Biochemist: Our target is a bacterial protein with a thioredoxin-like fold, and the binder is a 71-residue minibinder. Here are the two starting sequences.
Target sequence: MKIQVLGPGCARCKQLTANAQKAVMELDLDATVEKVEDLHEMMKYRVLSTPALVVDGTVKSLGRVLTPEAIKDLLRA
Starting binder sequence: GGPEEFDEAKYSEESRDKIFKSMERILNNVERADELIREFRRLWRENFPDASEAQLEERVRMLREAVERAR

Computed backbone of the complex, before any changes:
């Protein structure tokens, strides 16, 4: 499972990254969390709202800092 | 959402596509960045009337940083 946080590395992007890492740890998932800060890469996902959460190439959230619990619910689905 | 949140999902694919094409044009024509960013601001406001100026300026800042890396 590959989790990507899209954004320029602002405070909201850092918080979403931390929340995703916490969700992965708490679910004991074999998943990676990576930051995507390059504008060209972000445009490939057709994302304008940051931070964005992408799971296995699918955009799951746009422009929101999801809580670890919301991310866990997303990952269980 | 609120003034500080930009929810692009509530706008049409056509509106988003115009913005993506404008961004691509800027990044592919860095020598004209100032002119093309002025056009981008106009398109953004036209297509995303509910977005705050802060959200527009964040995108412009990202574009200018990308242009500077390409120069």
């Amino acid at each position: 499972m590959k989790i990507q946080v899209l954004g320029p590395g602002c405070a909201r992007c850092k918080q979403l990254t931390a929340n995703a890492q916490k969700a992965v740890m708490e679910l004991d998932l074999d998943a990676t969390v990576e930051k995507v800060e390059d504008l060209h890469e972000m445009m490939k996902y057709r994302v304008l709202s940051t931070p964005a959460l992408v799971v296995d190439g699918t955009v799951k959230s746009l422009g929101r800092v999801l809580t670890p619990e919301a991310i866990k619910d997303l990952l269980r689905a | 959402g609120g003034p500080e949140e930009f929810d692009e999902a509530k706008y049409s694919e056509e509106s988003r596509d115009k913005i993506f094409k404008s961004m691509e044009r800027i990044l592919n024509n860095v020598e004209r960045a100032d002119e093309l960013i002025r056009e981008f601001r106009r398109l953004w406001r036209e297509n995303f009337p509910d977005a705050s100026e802060a959200q527009l300026e964040e995108r412009v800042r990202m574009l200018r940083e990308a242009v500077e890396r390409a120069r």
What does the site look like?

Structural biologist: The poses, contacts and rankings we discuss all come from computation; none has been measured in a laboratory. In the model, the binder covers a target loop, Arg46 to Thr50, and a neighbouring helical surface with Leu39, His40, Met42 and Met43. Pro8, Arg12 and Leu62 lie at the edges. So the site is largely greasy, with exposed backbone in the loop and positive charge at Arg46 and Arg12. The binder meets it with the loop before its helix 1, one face of helix 1, and part of helix 3.

Biochemist: Start in helix 1 of the binder. What does aspartate 17 to tyrosine do?

Structural biologist: This mutation is predicted to be deleterious. In the parent sequence, the binder's Asp17 forms a salt bridge with the target's Arg46. The model can't place Tyr17 with confidence. A likely reason is charge: neutral tyrosine cannot replace an acid facing an arginine. The parent sequence stays as it was.

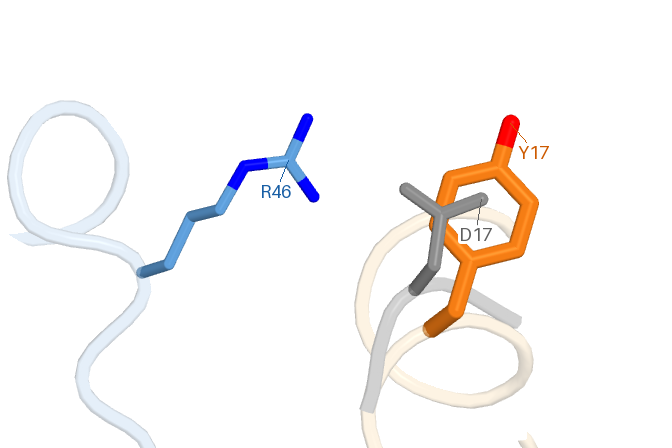
Aspartate 17 to tyrosine near the target's Arg46, with the old side chain in gray, the new one in orange and the target in blue. Throughout, dashed lines are the polar contacts of just the one model drawn; the text follows the consensus of the predictions, so the two can differ.

Biochemist: Now the loop before helix 1: phenylalanine 6 to histidine?

Structural biologist: Predicted to be neutral, so it is not carried forward. Phe6 lies against the target's Leu48 and Ser49, and its backbone hydrogen-bonds to Ser49. His6 gives these up for slight contact with Leu62 and Arg64, while the binder's Phe20 loses its contact with Val47. Why so much lost contact costs nothing in the ranking, the contacts don't explain.

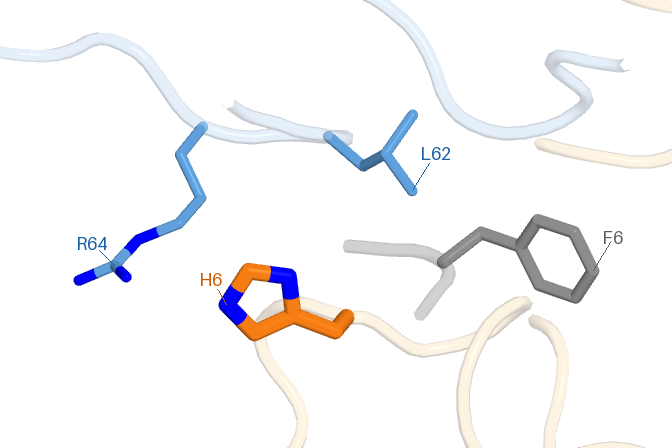
Phenylalanine 6 to histidine, with the old binder laid onto the new pose and the target's Leu62 and Arg64 drawn.

Biochemist: And phenylalanine 6 to leucine, at the same position?

Structural biologist: By the score, this mutant is level with the parent sequence, which we keep. Leu6 still touches Leu48 and retains the backbone hydrogen bond to Ser49. Elsewhere, the binder's Glu5 gains a salt bridge with Arg12 and contact with Gly63, but Met23 loses Leu39. Leucine is also hydrophobic, which probably helps it stand in for phenylalanine.

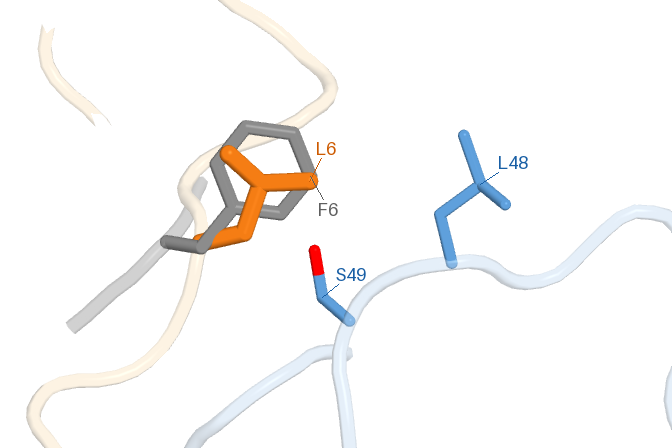
Phenylalanine 6 to leucine beside the target's Leu48 and Ser49.

Biochemist: Over to helix 3. What about methionine 62 to phenylalanine?

Structural biologist: It is predicted to be tolerated, with no real gain, and is set aside. Met62 sits against the target's Pro8 and Met42; Phe62 keeps both and reaches Leu39 too. One hydrophobic side chain seems to substitute for another here, though the extra contact earns nothing in the ranking.

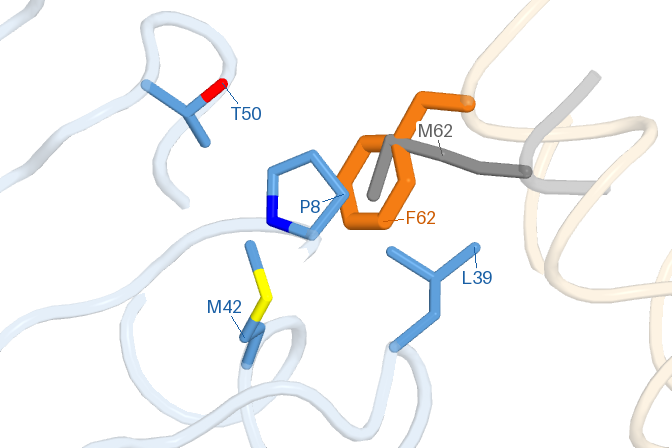
Methionine 62 to phenylalanine, with the target's Pro8, Leu39, Met42 and Thr50.

Biochemist: Back in the first loop, glutamate 8 to isoleucine?

Structural biologist: A predicted loss. Glu8 is a busy residue: its side chain hydrogen-bonds to the backbone of Leu48 and Ser49 and to the side chain of Ser49, and it also touches Val47, Leu48 and Leu62. Ile8 has no reliable position in the model. Its side chain cannot hydrogen-bond at all, which plausibly accounts for the drop. Glu8 stays in the parent sequence.

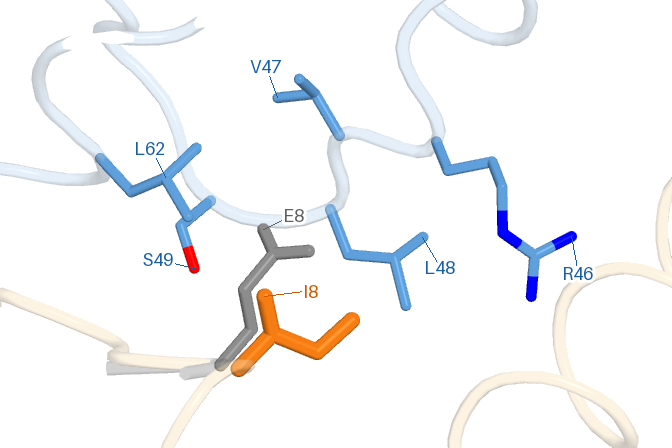
Glutamate 8 to isoleucine, with the target's Arg46, Val47, Leu48, Ser49 and Leu62.

Biochemist: Does leucine 43 to phenylalanine, in helix 2, matter?

Structural biologist: The mutation is predicted to be neutral, and the parent sequence is unchanged. Neither side chain holds a steady contact with the target, which fits the flat result. A new salt bridge between the binder's Arg69 and the target's Asp38 appears in the model, without a visible benefit.

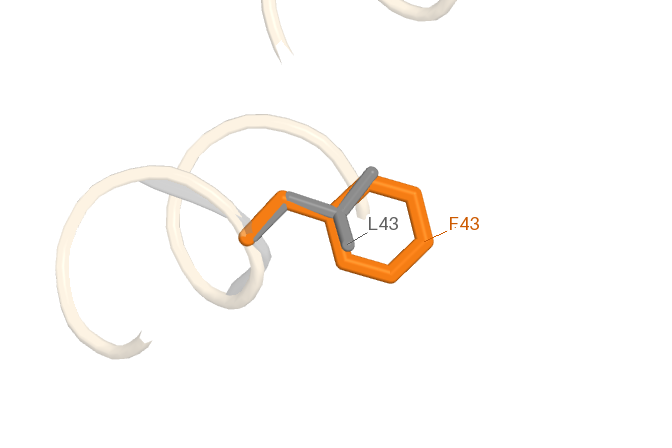
Leucine 43 to phenylalanine, with no target residue close enough to be drawn.

Biochemist: In helix 1 again, phenylalanine 20 to methionine?

Structural biologist: No meaningful change is predicted, so Phe20 remains. It lies over Arg46, Val47 and Leu48 of the target. Met20 keeps Arg46 and Leu48, and swaps Val47 for Met43. Methionine is hydrophobic and flexible, so it can probably cover much the same surface.

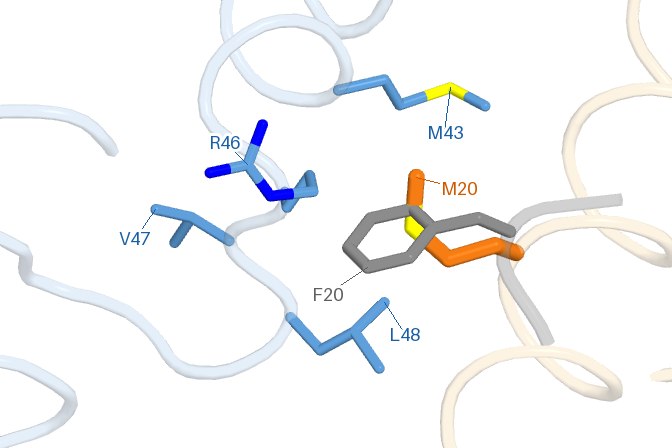
Phenylalanine 20 to methionine over the target's Met43, Arg46, Val47 and Leu48.

Biochemist: What if we reverse a charge in the first loop, with glutamate 5 to arginine?

Structural biologist: The score barely distinguishes this mutant from the parent sequence, which is retained. Glu5 only grazes the target's Gly63. Arg5 brings a positive charge near Arg12, and the binder's Met23 loses Leu39. Like charges should repel, yet no penalty shows; perhaps the charges are too loosely held to count.

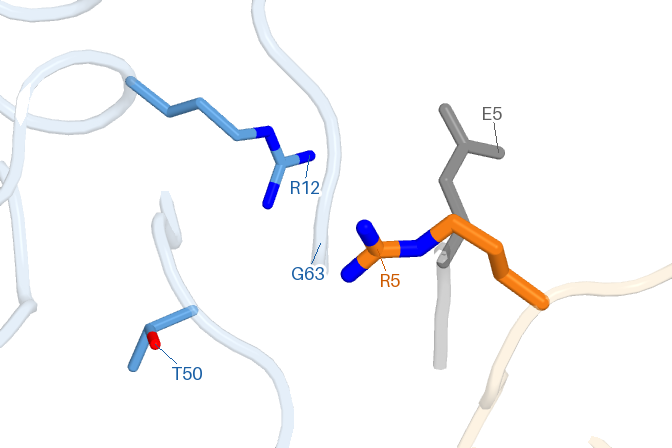
Glutamate 5 to arginine, with the target's Arg12, Thr50 and Gly63.

Biochemist: Consider isoleucine 19 to glutamine, in helix 1.

Structural biologist: This one is inferior by the score. Ile19 rests on the target's Leu48, and the model finds no dependable placement for Gln19. A polar side chain is probably a poor partner for leucine. Ile19 is kept.

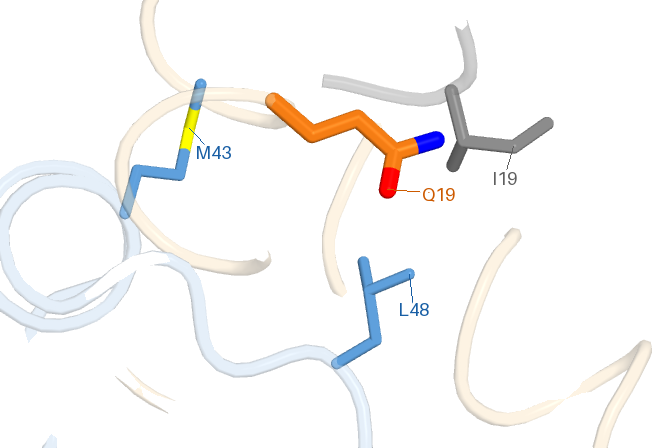
Isoleucine 19 to glutamine, with the variant laid onto the earlier design's pose beside the target's Met43 and Leu48.

Biochemist: And isoleucine 19 to proline?

Structural biologist: Predicted to be damaging, so the parent sequence again holds. The contact between Ile19 and Leu48 has no trustworthy replacement in the model. Proline generally disrupts a helix when placed within it, which may be the trouble here.

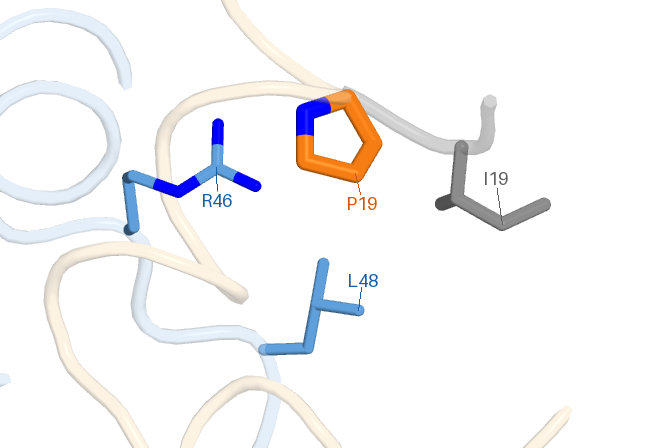
Isoleucine 19 to proline, with the variant laid onto the earlier design's pose near the target's Arg46 and Leu48.

Biochemist: Near the start of the chain, glutamate 4 to glutamine?

Structural biologist: Neutral, according to the prediction, and not adopted. Glu4 makes only fleeting contact with the target's Arg12, and Gln4 has no steady contact. Removing a charge that was hardly engaged would be expected to change little.

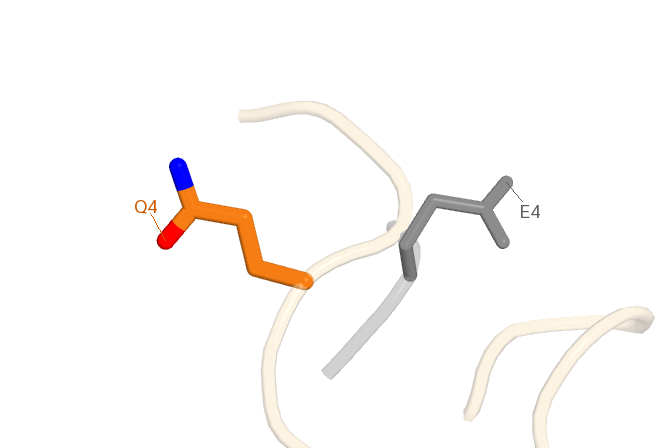
Glutamate 4 to glutamine, with no target residue close enough to be drawn.

Biochemist: Methionine 23 to tyrosine, in helix 1?

Structural biologist: The mutant is predicted to be tolerated, but it doesn't displace the parent sequence. Met23 touches the target's Leu39 and Met43; Tyr23 keeps both and adds Leu48. Meanwhile the binder's Arg59 loses its packing against Leu48, and Arg69 gains a salt bridge with Asp38. The gains and losses may simply offset each other.

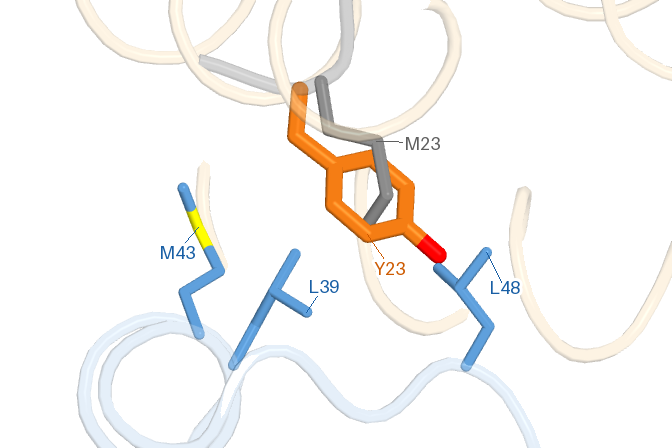
Methionine 23 to tyrosine among the target's Leu39, Met43 and Leu48.

Biochemist: Return to position 8, this time with glutamate 8 to glutamine.

Structural biologist: A predicted gain, and the parent sequence now carries Gln8. Its side chain hydrogen-bonds to the backbone of Arg46, Leu48 and Ser49, and its own backbone bonds to Ser49. It keeps contact with Leu48 and Leu62 but loses Val47. Elsewhere, Met62 gains Leu39, while Leu27 loses Leu39 and Arg59 loses packing on Leu48. Glutamine can both donate and accept hydrogen bonds, which may suit exposed backbone better than a charged acid.

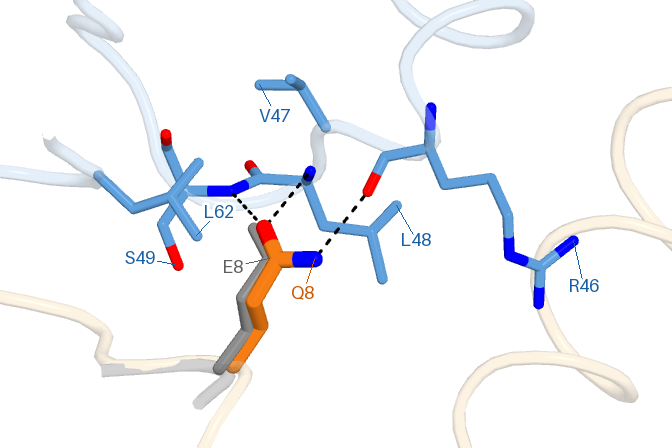
Glutamate 8 to glutamine against the target's Arg46, Val47, Leu48, Ser49 and Leu62.

Biochemist: With Gln8 in place, what does glutamate 58 to glutamine do in helix 3?

Structural biologist: It is predicted to be advantageous, and joins Gln8 in the parent sequence. Yet the listed contact is the same before and after: residue 58 lies against the target's Pro8. The contacts therefore don't explain the gain; we can say only that the model prefers the uncharged side chain.

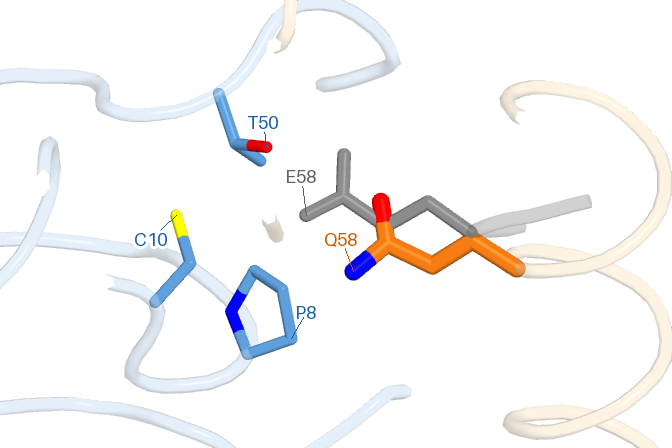
Glutamate 58 to glutamine, with the target's Pro8, Cys10 and Thr50.

Biochemist: Position 19 once more: isoleucine 19 to phenylalanine?

Structural biologist: A large predicted loss, so Ile19 stays. Phe19 still touches the target's Leu48, but the binder's Met23 loses Leu39. Being hydrophobic isn't enough here; the larger aromatic ring may simply fit badly.

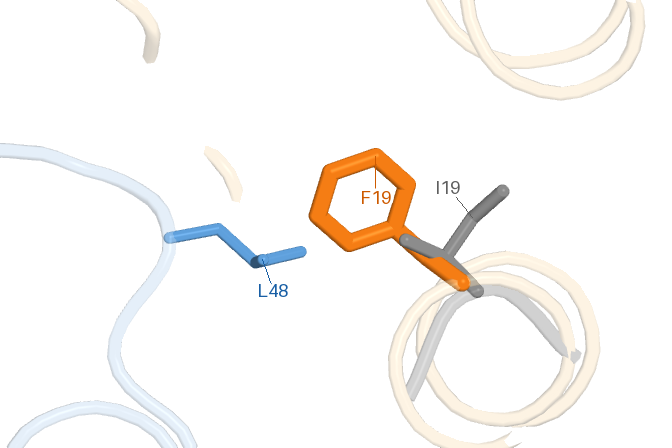
Isoleucine 19 to phenylalanine beside the target's Leu48.

Biochemist: Glutamate 5 to tyrosine, in the first loop?

Structural biologist: It comes out neutral in the predictions, leaving the parent sequence alone. Glu5 grazes the target's Arg12, whereas Tyr5 lies against it more fully. An aromatic ring can pair well with arginine, but here the added contact brings no predicted advantage.

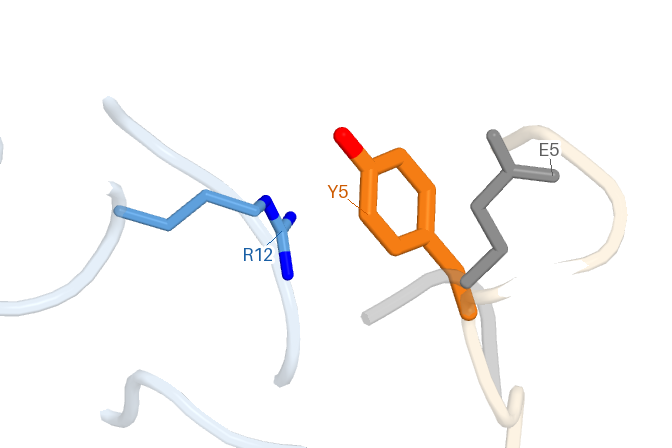
Glutamate 5 to tyrosine beside the target's Arg12.

Biochemist: Methionine 23 to phenylalanine, where tyrosine was tried before?

Structural biologist: This mutation is predicted to be deleterious, and Met23 is retained. That is puzzling: Phe23 holds Leu39 and Met43 and adds Leu48, the same target residues Tyr23 reached at no cost in an earlier parent sequence. The contacts don't explain the difference.

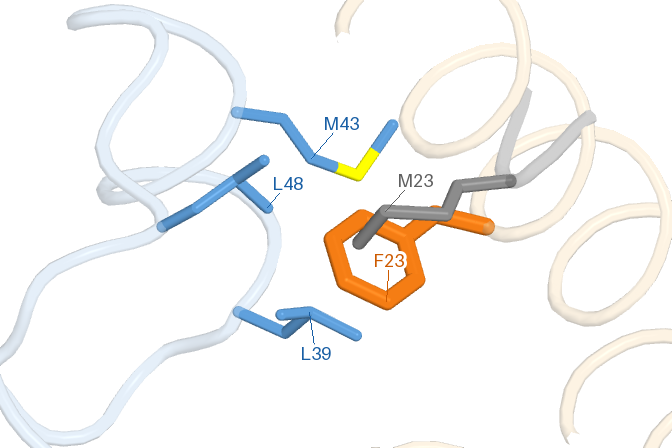
Methionine 23 to phenylalanine among the target's Leu39, Met43 and Leu48.

Biochemist: Phenylalanine 20 to tryptophan?

Structural biologist: It is far inferior by the score, and is dropped. In the current parent sequence, Phe20 covers Met43, Arg46, Val47 and Leu48. Trp20 cannot be positioned with confidence. Its greater bulk is the likely problem, since the slimmer methionine was tolerated here.

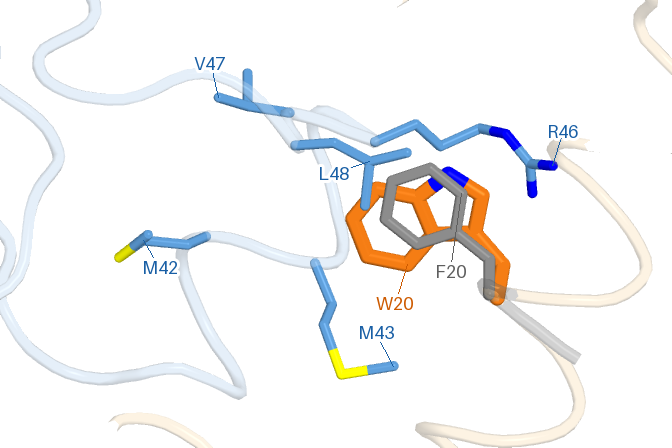
Phenylalanine 20 to tryptophan, with the target's Met42, Met43, Arg46, Val47 and Leu48.

Biochemist: In helix 3, arginine 59 to histidine?

Structural biologist: Predicted to be beneficial, so His59 enters the parent sequence alongside Gln8 and Gln58. Arg59 uses its side chain to hydrogen-bond to the backbone of Leu48. His59 keeps that bond and also packs against Leu48, and the binder's Met23 gains Leu48 as well. A compact aromatic ring that can still hydrogen-bond seems to suit this spot.

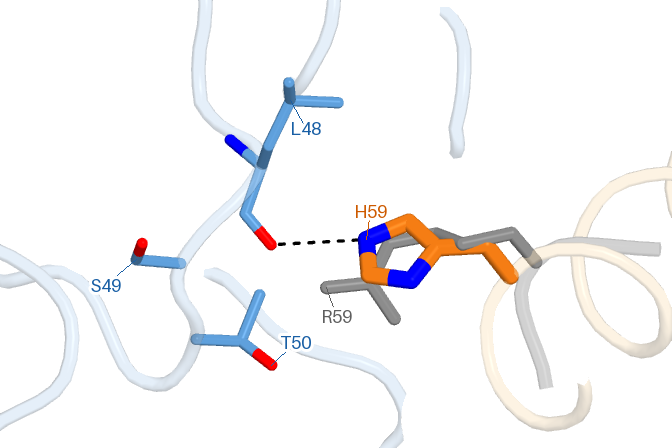
Arginine 59 to histidine, with the target's Leu48, Ser49 and Thr50.

Biochemist: Which sequence is the overall best, then?

Structural biologist: The one combining glutamate 8 to glutamine, glutamate 58 to glutamine and arginine 59 to histidine. It is predicted to be far superior to the starting design, and its modelled interface is confident.
Best binder sequence: GGPEEFDQAKYSEESRDKIFKSMERILNNVERADELIREFRRLWRENFPDASEAQLEQHVRMLREAVERAR

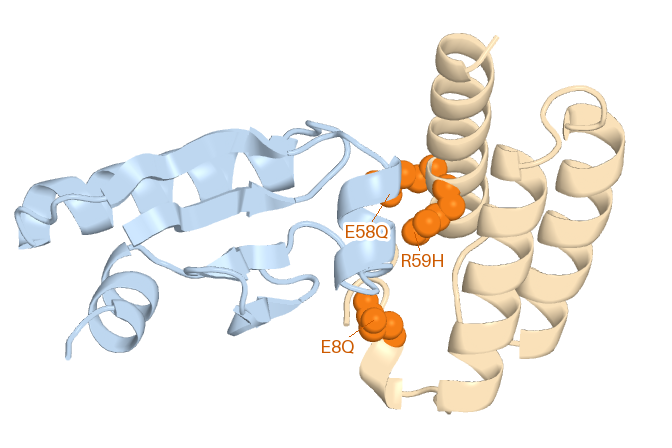
The whole final complex, with the target in pale blue, the binder in pale orange and the side chains that differ from the start as orange spheres.

Biochemist: So what does this target want from a binder?

Structural biologist: Above all, the predictions favor a good grip on the loop around Leu48. Position 8 wants a polar, uncharged side chain that hydrogen-bonds to the loop's backbone: glutamine beats glutamate, and isoleucine is damaging. At 59, histidine is preferred to arginine, bonding to that backbone while packing on Leu48.

Helix 1 supplies the greasy contacts, and shape matters there. Keep isoleucine at 19, since glutamine, proline and phenylalanine all lose. Position 20 accepts phenylalanine or methionine, but not tryptophan. At 23, methionine is the safe choice; tyrosine is tolerated and phenylalanine is not, for reasons that remain unclear. Keep aspartate at 17 to face Arg46, as tyrosine there is damaging.

In helix 3, position 62 takes methionine or phenylalanine against Pro8 and Met42. Glutamine is favored over glutamate at 58; in the final model it also hydrogen-bonds to Thr50, though that bond can't be credited with the gain.

Positions 4, 5, 6 and 43 are forgiving in the changes tried. Glu5 does form a salt bridge with Arg12 in the final model, but arginine and tyrosine were both tolerated there. So avoid oversized rings at 19 and 20, and don't count on extra contacts alone to improve a design.